The target is an arthropod homolog of Ragulator complex protein LAMTOR2.

Target sequence: MLKPRALVDILNQANTGGVRSSLLLNQDGVLLAFSGAVNREFKDARVKSAIASTVWNAYERTGRAAFNESGLNTLLIENDEGVCVVTKVSSLLLCLFADEGVGFGILKAKAEIIAKYLEEPLQKVSAC

Starting binder: GARNLFREAGDELYDEQDERVARAGRRIKRLEHVSDEVFDRFVERFEEIYNSGEYSLEELFIKLLRLFMELLPGWRIYLSFPGRVIYARSQ

The predicted pose of the binder on its target:
Amino acid sequence: MLKPRALVDILNQANTGGVRSSLLLNQDGVLLAFSGAVNREFKDARVKSAIASTVWNAYERTGRAAFNESGLNTLLIENDEGVCVVTKVSSLLLCLFADEGVGFGILKAKAEIIAKYLEEPLQKVSAC
Amino acid sequence: GARNLFREAGDELYDEQDERVARAGRRIKRLEHVSDEVFDRFVERFEEIYNSGEYSLEELFIKLLRLFMELLPGWRIYLSFPGRVIYARSQ
């Protein structure tokens, strides 16, 4: 059985060093877990999650076929408001949203660490 | 160290795609924020191109990247596959 609090606690560990919020999504962009300020950042994160999941799916599908690759590892998007990293963990997507100026390398490394922490709890979810 | 991983990976960009995307992105005026209207237009255009069935997969990849750069000025996108990295930015 999925334990949302345990997932949120792991996501919250990412919310340092300029990371404002952390999200776990399914492949359709449905929000499964969230850590961050609930009011404004939650609404912004839902919109950005829809964009992120759409962009991820399109580029993974087309890039996998066009380049004969096994799949997309990481997506990073930066604008004047900040940086978003998306990476796959199990069958889900992990998203971190960070302030402007946070480096791509540091953000990508943090996402990879959090994804590793999520692997065991998420594998326990599908006992069916 | 770890903070330089993107620079090292960036050296593996495809030859011609980066230049074509950069030229397309320079034609889009920069927006200070993404508004709901811009987001809705992006999603509409993205879905039209993606579902059209008119393009090869490589052409589709480039068109979707260009659409991102054209409709979301000031945004940058970085894509990492096991064997290659693609980076593009709008001016």

Every structure and outcome here is computed, and no affinity has been measured.

Is G83N tolerated without loss of predicted affinity?

Prediction: Yes, and affinity improves. In a shifted pose, this binder loop position keeps its backbone hydrogen bond to target Glu69, while the new amide side chain adds packing and another hydrogen bond there, a likely source of the gain. This variant becomes the current lead.

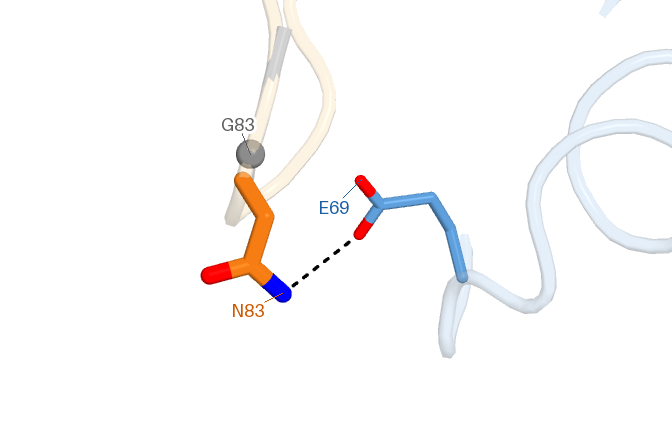
G83N beside Glu69, with the old side chain gray, the new one orange and target residues blue. Dashes in these pictures mark polar contacts in a single prediction; some don't hold up in repeat predictions, and the text doesn't count them.

Do L5V, F61L and Y78R weaken or strengthen the modelled grip?

Prediction: They weaken it greatly, leaving no reliable pose. In the current lead, Leu5 makes no lasting contact, Phe61 lies against target Tyr59 and Phe67, and Tyr78 against target Leu76 and Phe104. Removing two aromatics together may cost too much. The edits are dropped.

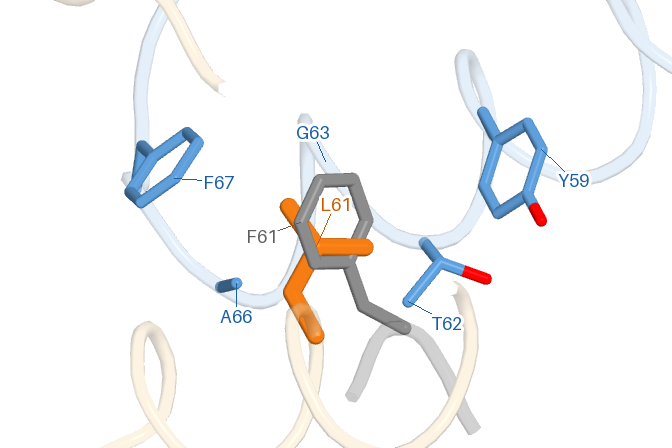
F61L near target Tyr59, Thr62 and Phe67.

Do S80E, F81T and R84N weaken predicted binding?

Prediction: No, they strengthen it. Glu80 preserves the binder's strand pairing and adds a salt bridge to target Lys108. Thr81 trades packing on target Gly71 and Leu72 for Tyr59 contact and a hydrogen bond to Glu69, while Asn84 loses arginine's salt bridge to Glu69. The pose shifts, and no single edit can be credited. All are kept.

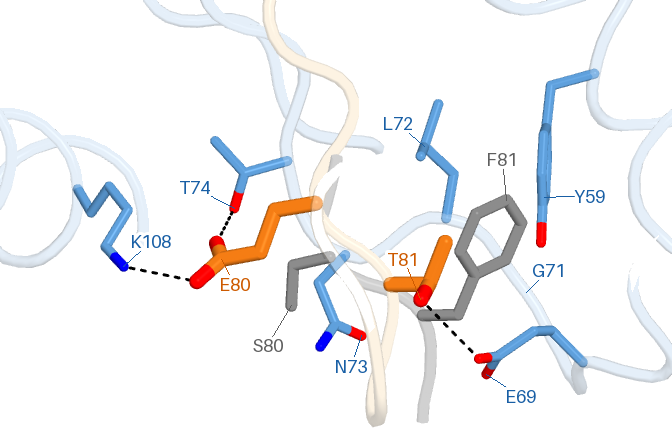
F81T and S80E near target Tyr59, Glu69 and Lys108.

Do R20E, L31I and E32M give the target a stronger predicted partner?

Prediction: Yes, a stronger one. In the binder's first helix, Arg20 bridges to target Asp28 but sits near the like-charged Arg61. Glu20 forms a salt bridge with Arg61 instead, plausibly the main benefit. Ile31 retains contact with target Val47, which Met32 just brushes. These edits join the current lead.

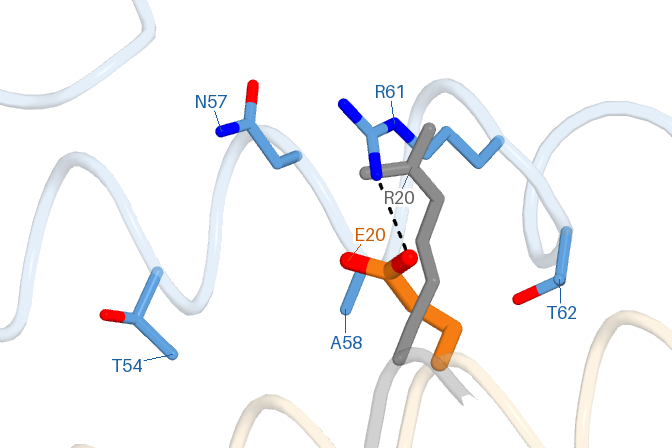
R20E near target Ala58 and Arg61, with the old binder laid onto the new pose.

Do I28Y, F61L and E80M make the modelled binder stickier?

Prediction: No, far less sticky, with no dependable pose. Methionine cannot replace Glu80's salt bridge to target Lys108, tyrosine may crowd the spot where Ile28 meets target Ile51, and position 61 loses its ring. Any could contribute, and none is kept.

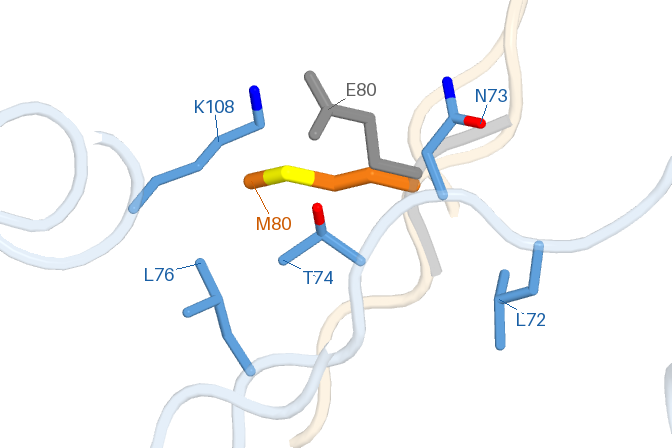
E80M near target Thr74 and Lys108.

Do R27I, L79N, N83A and I86V tend to improve or spoil predicted binding?

Prediction: They spoil it badly, and no trustworthy pose emerges. Binder Leu79 nestles among target Val55, Tyr59, Leu72 and Leu75, a greasy pocket probably ill suited to asparagine. Isoleucine also cannot make Arg27's hydrogen bonds to target Ser53 and Thr54, so the blame is uncertain. The current lead stands.

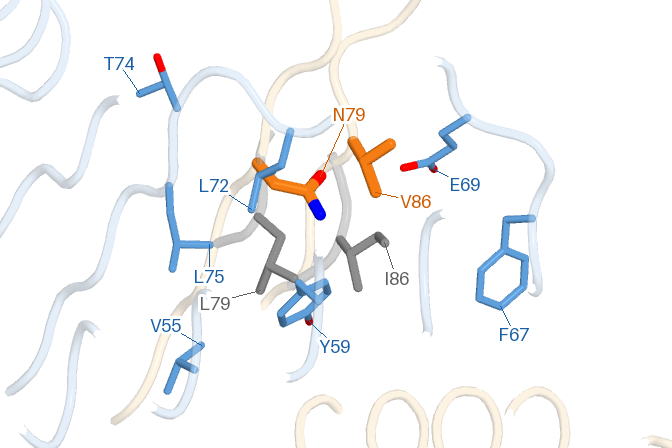
L79N and I86V near target Val55, Tyr59, Phe67 and Leu75.

Are L64Y, Y78R, T81F and N84R tolerated without loss of predicted affinity?

Prediction: Yes, and affinity rises. Binder Phe81 again covers target Gly63, Gly71 and Leu72, and Arg84 rests on target Phe67. This packing may outweigh the two hydrogen bonds to Glu69 that are lost. Arg78 retains tyrosine's contacts, while Tyr64 only grazes target Tyr59. All four carry forward.

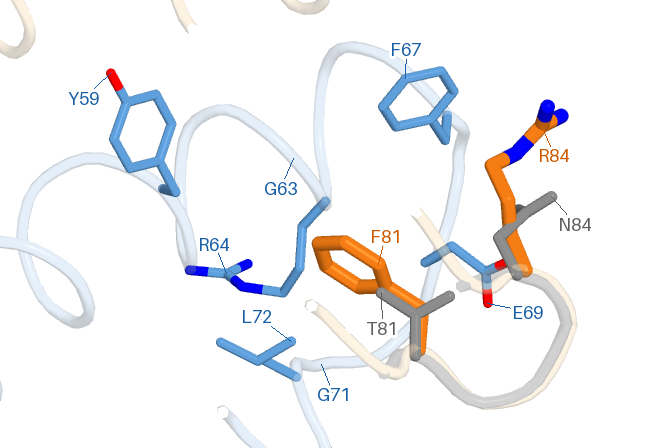
T81F and N84R near target Phe67, Glu69 and Leu72.

Do E16D, I28V, L57Y and N83D weaken or strengthen the modelled grip?

Prediction: They weaken it sharply, and the pose moves. The shorter Asp16 loses the salt bridge to target Arg61, Val28 no longer reaches target Thr54, and Tyr57 scarcely meets target Ala66. Asp83 loses its hold on target Glu69, perhaps through charge repulsion. The variant is discarded.

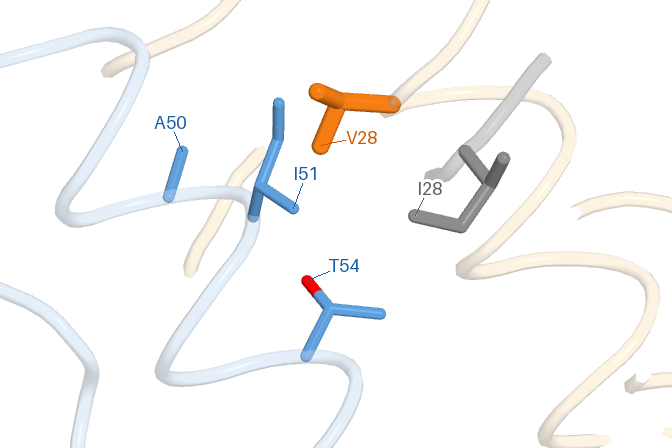
I28V near target Ala50, Ile51 and Thr54.

Do D18Y and P82K weaken predicted binding?

Prediction: No, they strengthen it. Binder position 18 has no stable target contact before or after. Pro82 rests against target Glu69 and Asn73, whereas Lys82 makes a backbone hydrogen bond to Glu69. Proline lacks a backbone NH, which may explain the gain. Both edits stay.

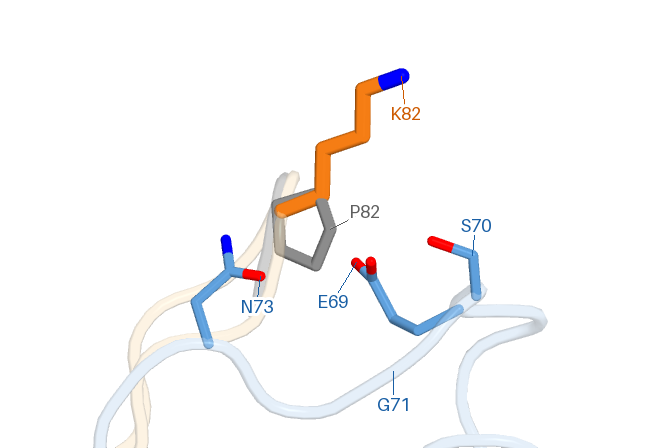
P82K near target Glu69 and Asn73.

Do Q17Y and R27L give the target a stronger predicted partner?

Prediction: No, a weaker one. These first-helix positions still touch target Thr62 and Thr54, respectively, so the contacts do not explain the decline. The current lead keeps Gln17 and Arg27.

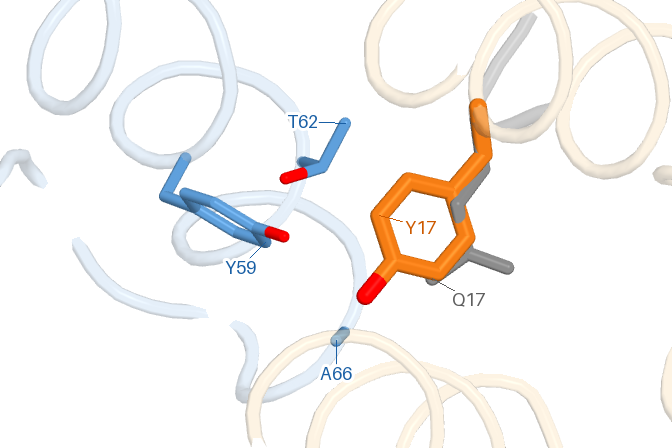
Q17Y near target Tyr59, Thr62 and Ala66.

Do I62V, L65Y and R78K make the modelled binder stickier?

Prediction: No, less sticky. The two helix positions retain their contacts, with target Phe67 (faintly) and Tyr59. On the strand, Lys78 keeps its backbone pairing with target Leu76 but loses Phe104, possibly for want of arginine's broad, flat tip. The edits are set aside.

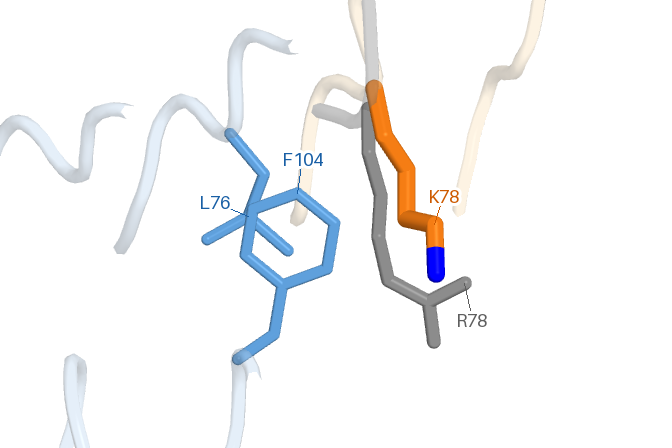
R78K beside target Leu76 and Phe104.

Do R27Y, F61E and I62F tend to improve or spoil predicted binding?

Prediction: They spoil it severely, with no credible pose. Binder Phe61 fills a largely nonpolar patch between target Tyr59 and Phe67, where burying glutamate's charge is probably costly. The new rings at 27 and 62 may also interfere. The current lead is unchanged.

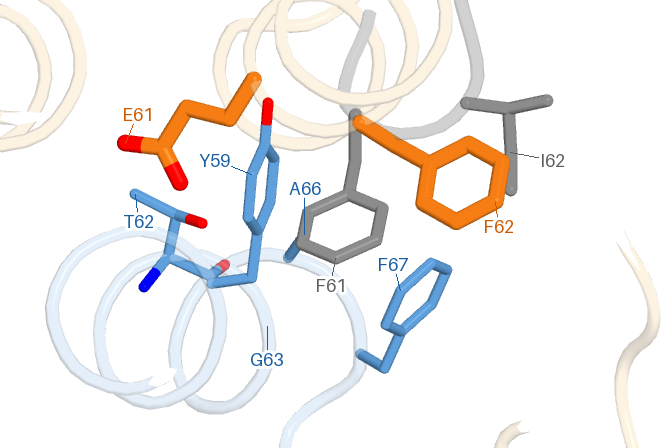
F61E and I62F near target Tyr59 and Phe67, with the variant laid onto the earlier design's pose.

Is F61L alone tolerated without loss of predicted affinity?

Prediction: Yes, and affinity improves. Leu61 gives up target Gly63, Ala66 and Phe67 but stays against Tyr59 and Thr62. Binder residues 61 and 65 both gain backbone hydrogen bonds to Tyr59, suggesting that the smaller side chain lets the helix seat better. The earlier setbacks involving F61L may therefore reflect its companion edits or a different background. This variant becomes the current lead.

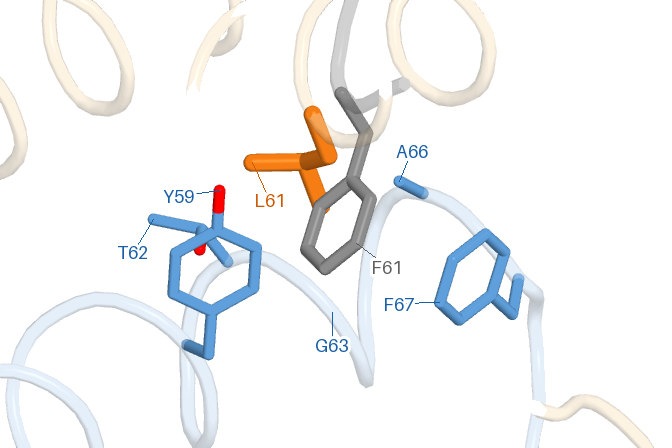
F61L near target Tyr59, Thr62 and Phe67.

Do E20N, I77V and F81V weaken or strengthen the modelled grip?

Prediction: They weaken it greatly. Neutral Asn20 loses the salt bridge to target Arg61, and Val81 keeps only target Phe67 and Leu72 from phenylalanine's broad footprint. Both losses probably matter, whereas position 77 makes only glancing contact either way. None is retained.

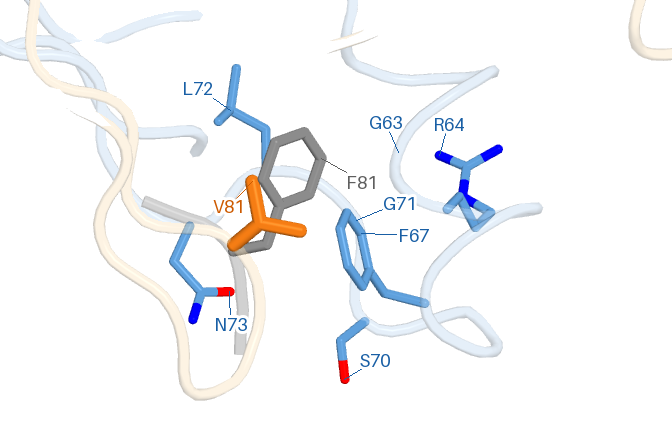
F81V near target Gly63, Phe67 and Leu72.

Does L57K weaken predicted binding?

Prediction: No, binding looks about the same. Binder Leu57 rests on target Ala66, which lysine only skims, and binder Arg84 gains a backbone hydrogen bond to target Glu69. The Ala66 contact seems to contribute little. The current lead keeps leucine.

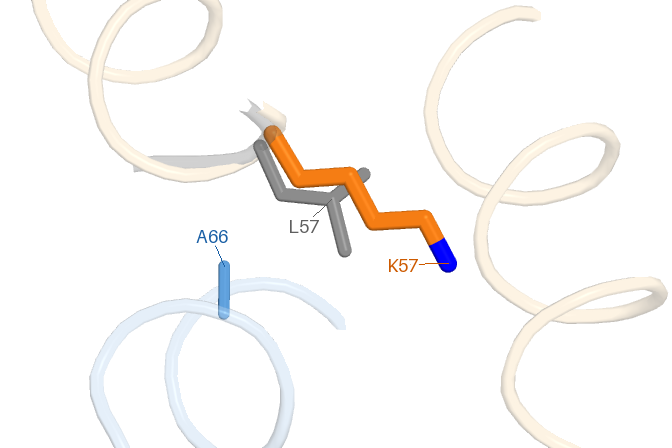
L57K beside target Ala66.

Do L61R and L79V give the target a stronger predicted partner?

Prediction: No, a much weaker one. Binder Arg61 leaves target Tyr59 and Thr62 for Ala66, forfeiting the backbone hydrogen bond. The shorter Val79 loses target Val55 and Leu75. Charge at one hydrophobic site and underfilling at another are likely causes. Both edits are dropped.

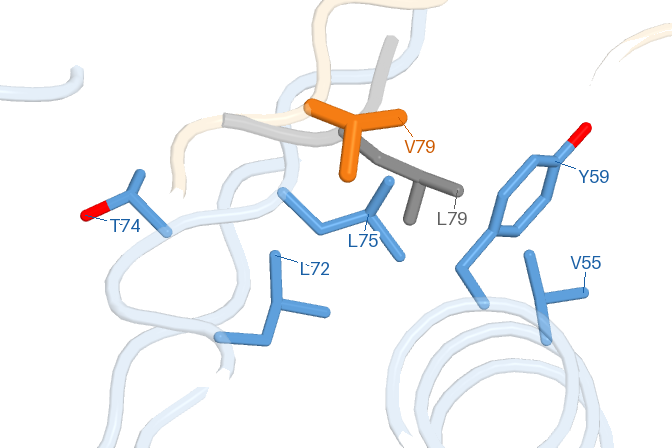
L79V among target Val55, Tyr59, Leu72 and Leu75.

Do E58D, F68M and R76P make the modelled binder stickier?

Prediction: No, less sticky. Binder Asp58 and Met68 still touch target Phe67 and Tyr59, respectively. Pro76 retains a backbone hydrogen bond with target Glu78 but loses arginine's salt bridge to it, a plausible cost. The edits are not kept.

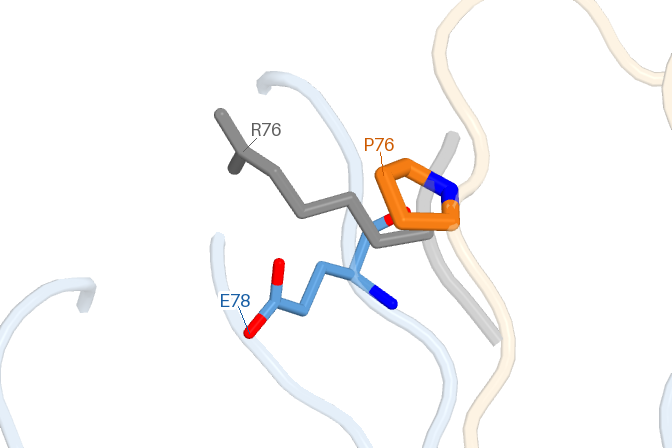
R76P beside target Glu78.

The best design overall is the variant made by F61L alone, predicted to bind far better than the starting binder. It carries G83N, S80E, R20E, L31I, E32M, L64Y, Y78R, D18Y, P82K and F61L, with Phe81 and Arg84 restored.

Final binder: GARNLFREAGDELYDEQYEEVARAGRRIKRIMHVSDEVFDRFVERFEEIYNSGEYSLEELLIKYLRLFMELLPGWRIRLEFKNRVIYARSQ

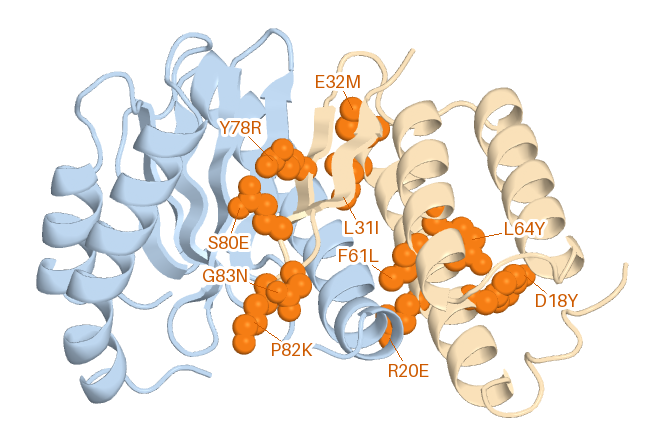
The final complex, with the target pale blue, the binder pale orange and side chains that differ from the start as orange spheres.

The predictions favor a binder strand, residues 76 to 80, paired with the target's strand from Asn73 to Glu78, with hydrophobic side chains alongside. Binder Leu79 fills the pocket beside target Val55 and Leu75, Phe81 spreads across Phe67 and Leu72, and Leu61 settles against Tyr59. Binder Ile28, Ile31, Met32 and Trp75 cover target Ile51.

Around this core, they favor complementary charges: binder Glu20 opposite target Arg61, Arg76 opposite Glu78, and Glu80 opposite Lys108. Binder Lys82 and Asn83 supply backbone hydrogen bonds to target Glu69.

The predictions argue against charge at binder position 61, smaller or polar residues at 79, an acid at 83, and removing those salt bridges, although these warnings all come from variants with several edits.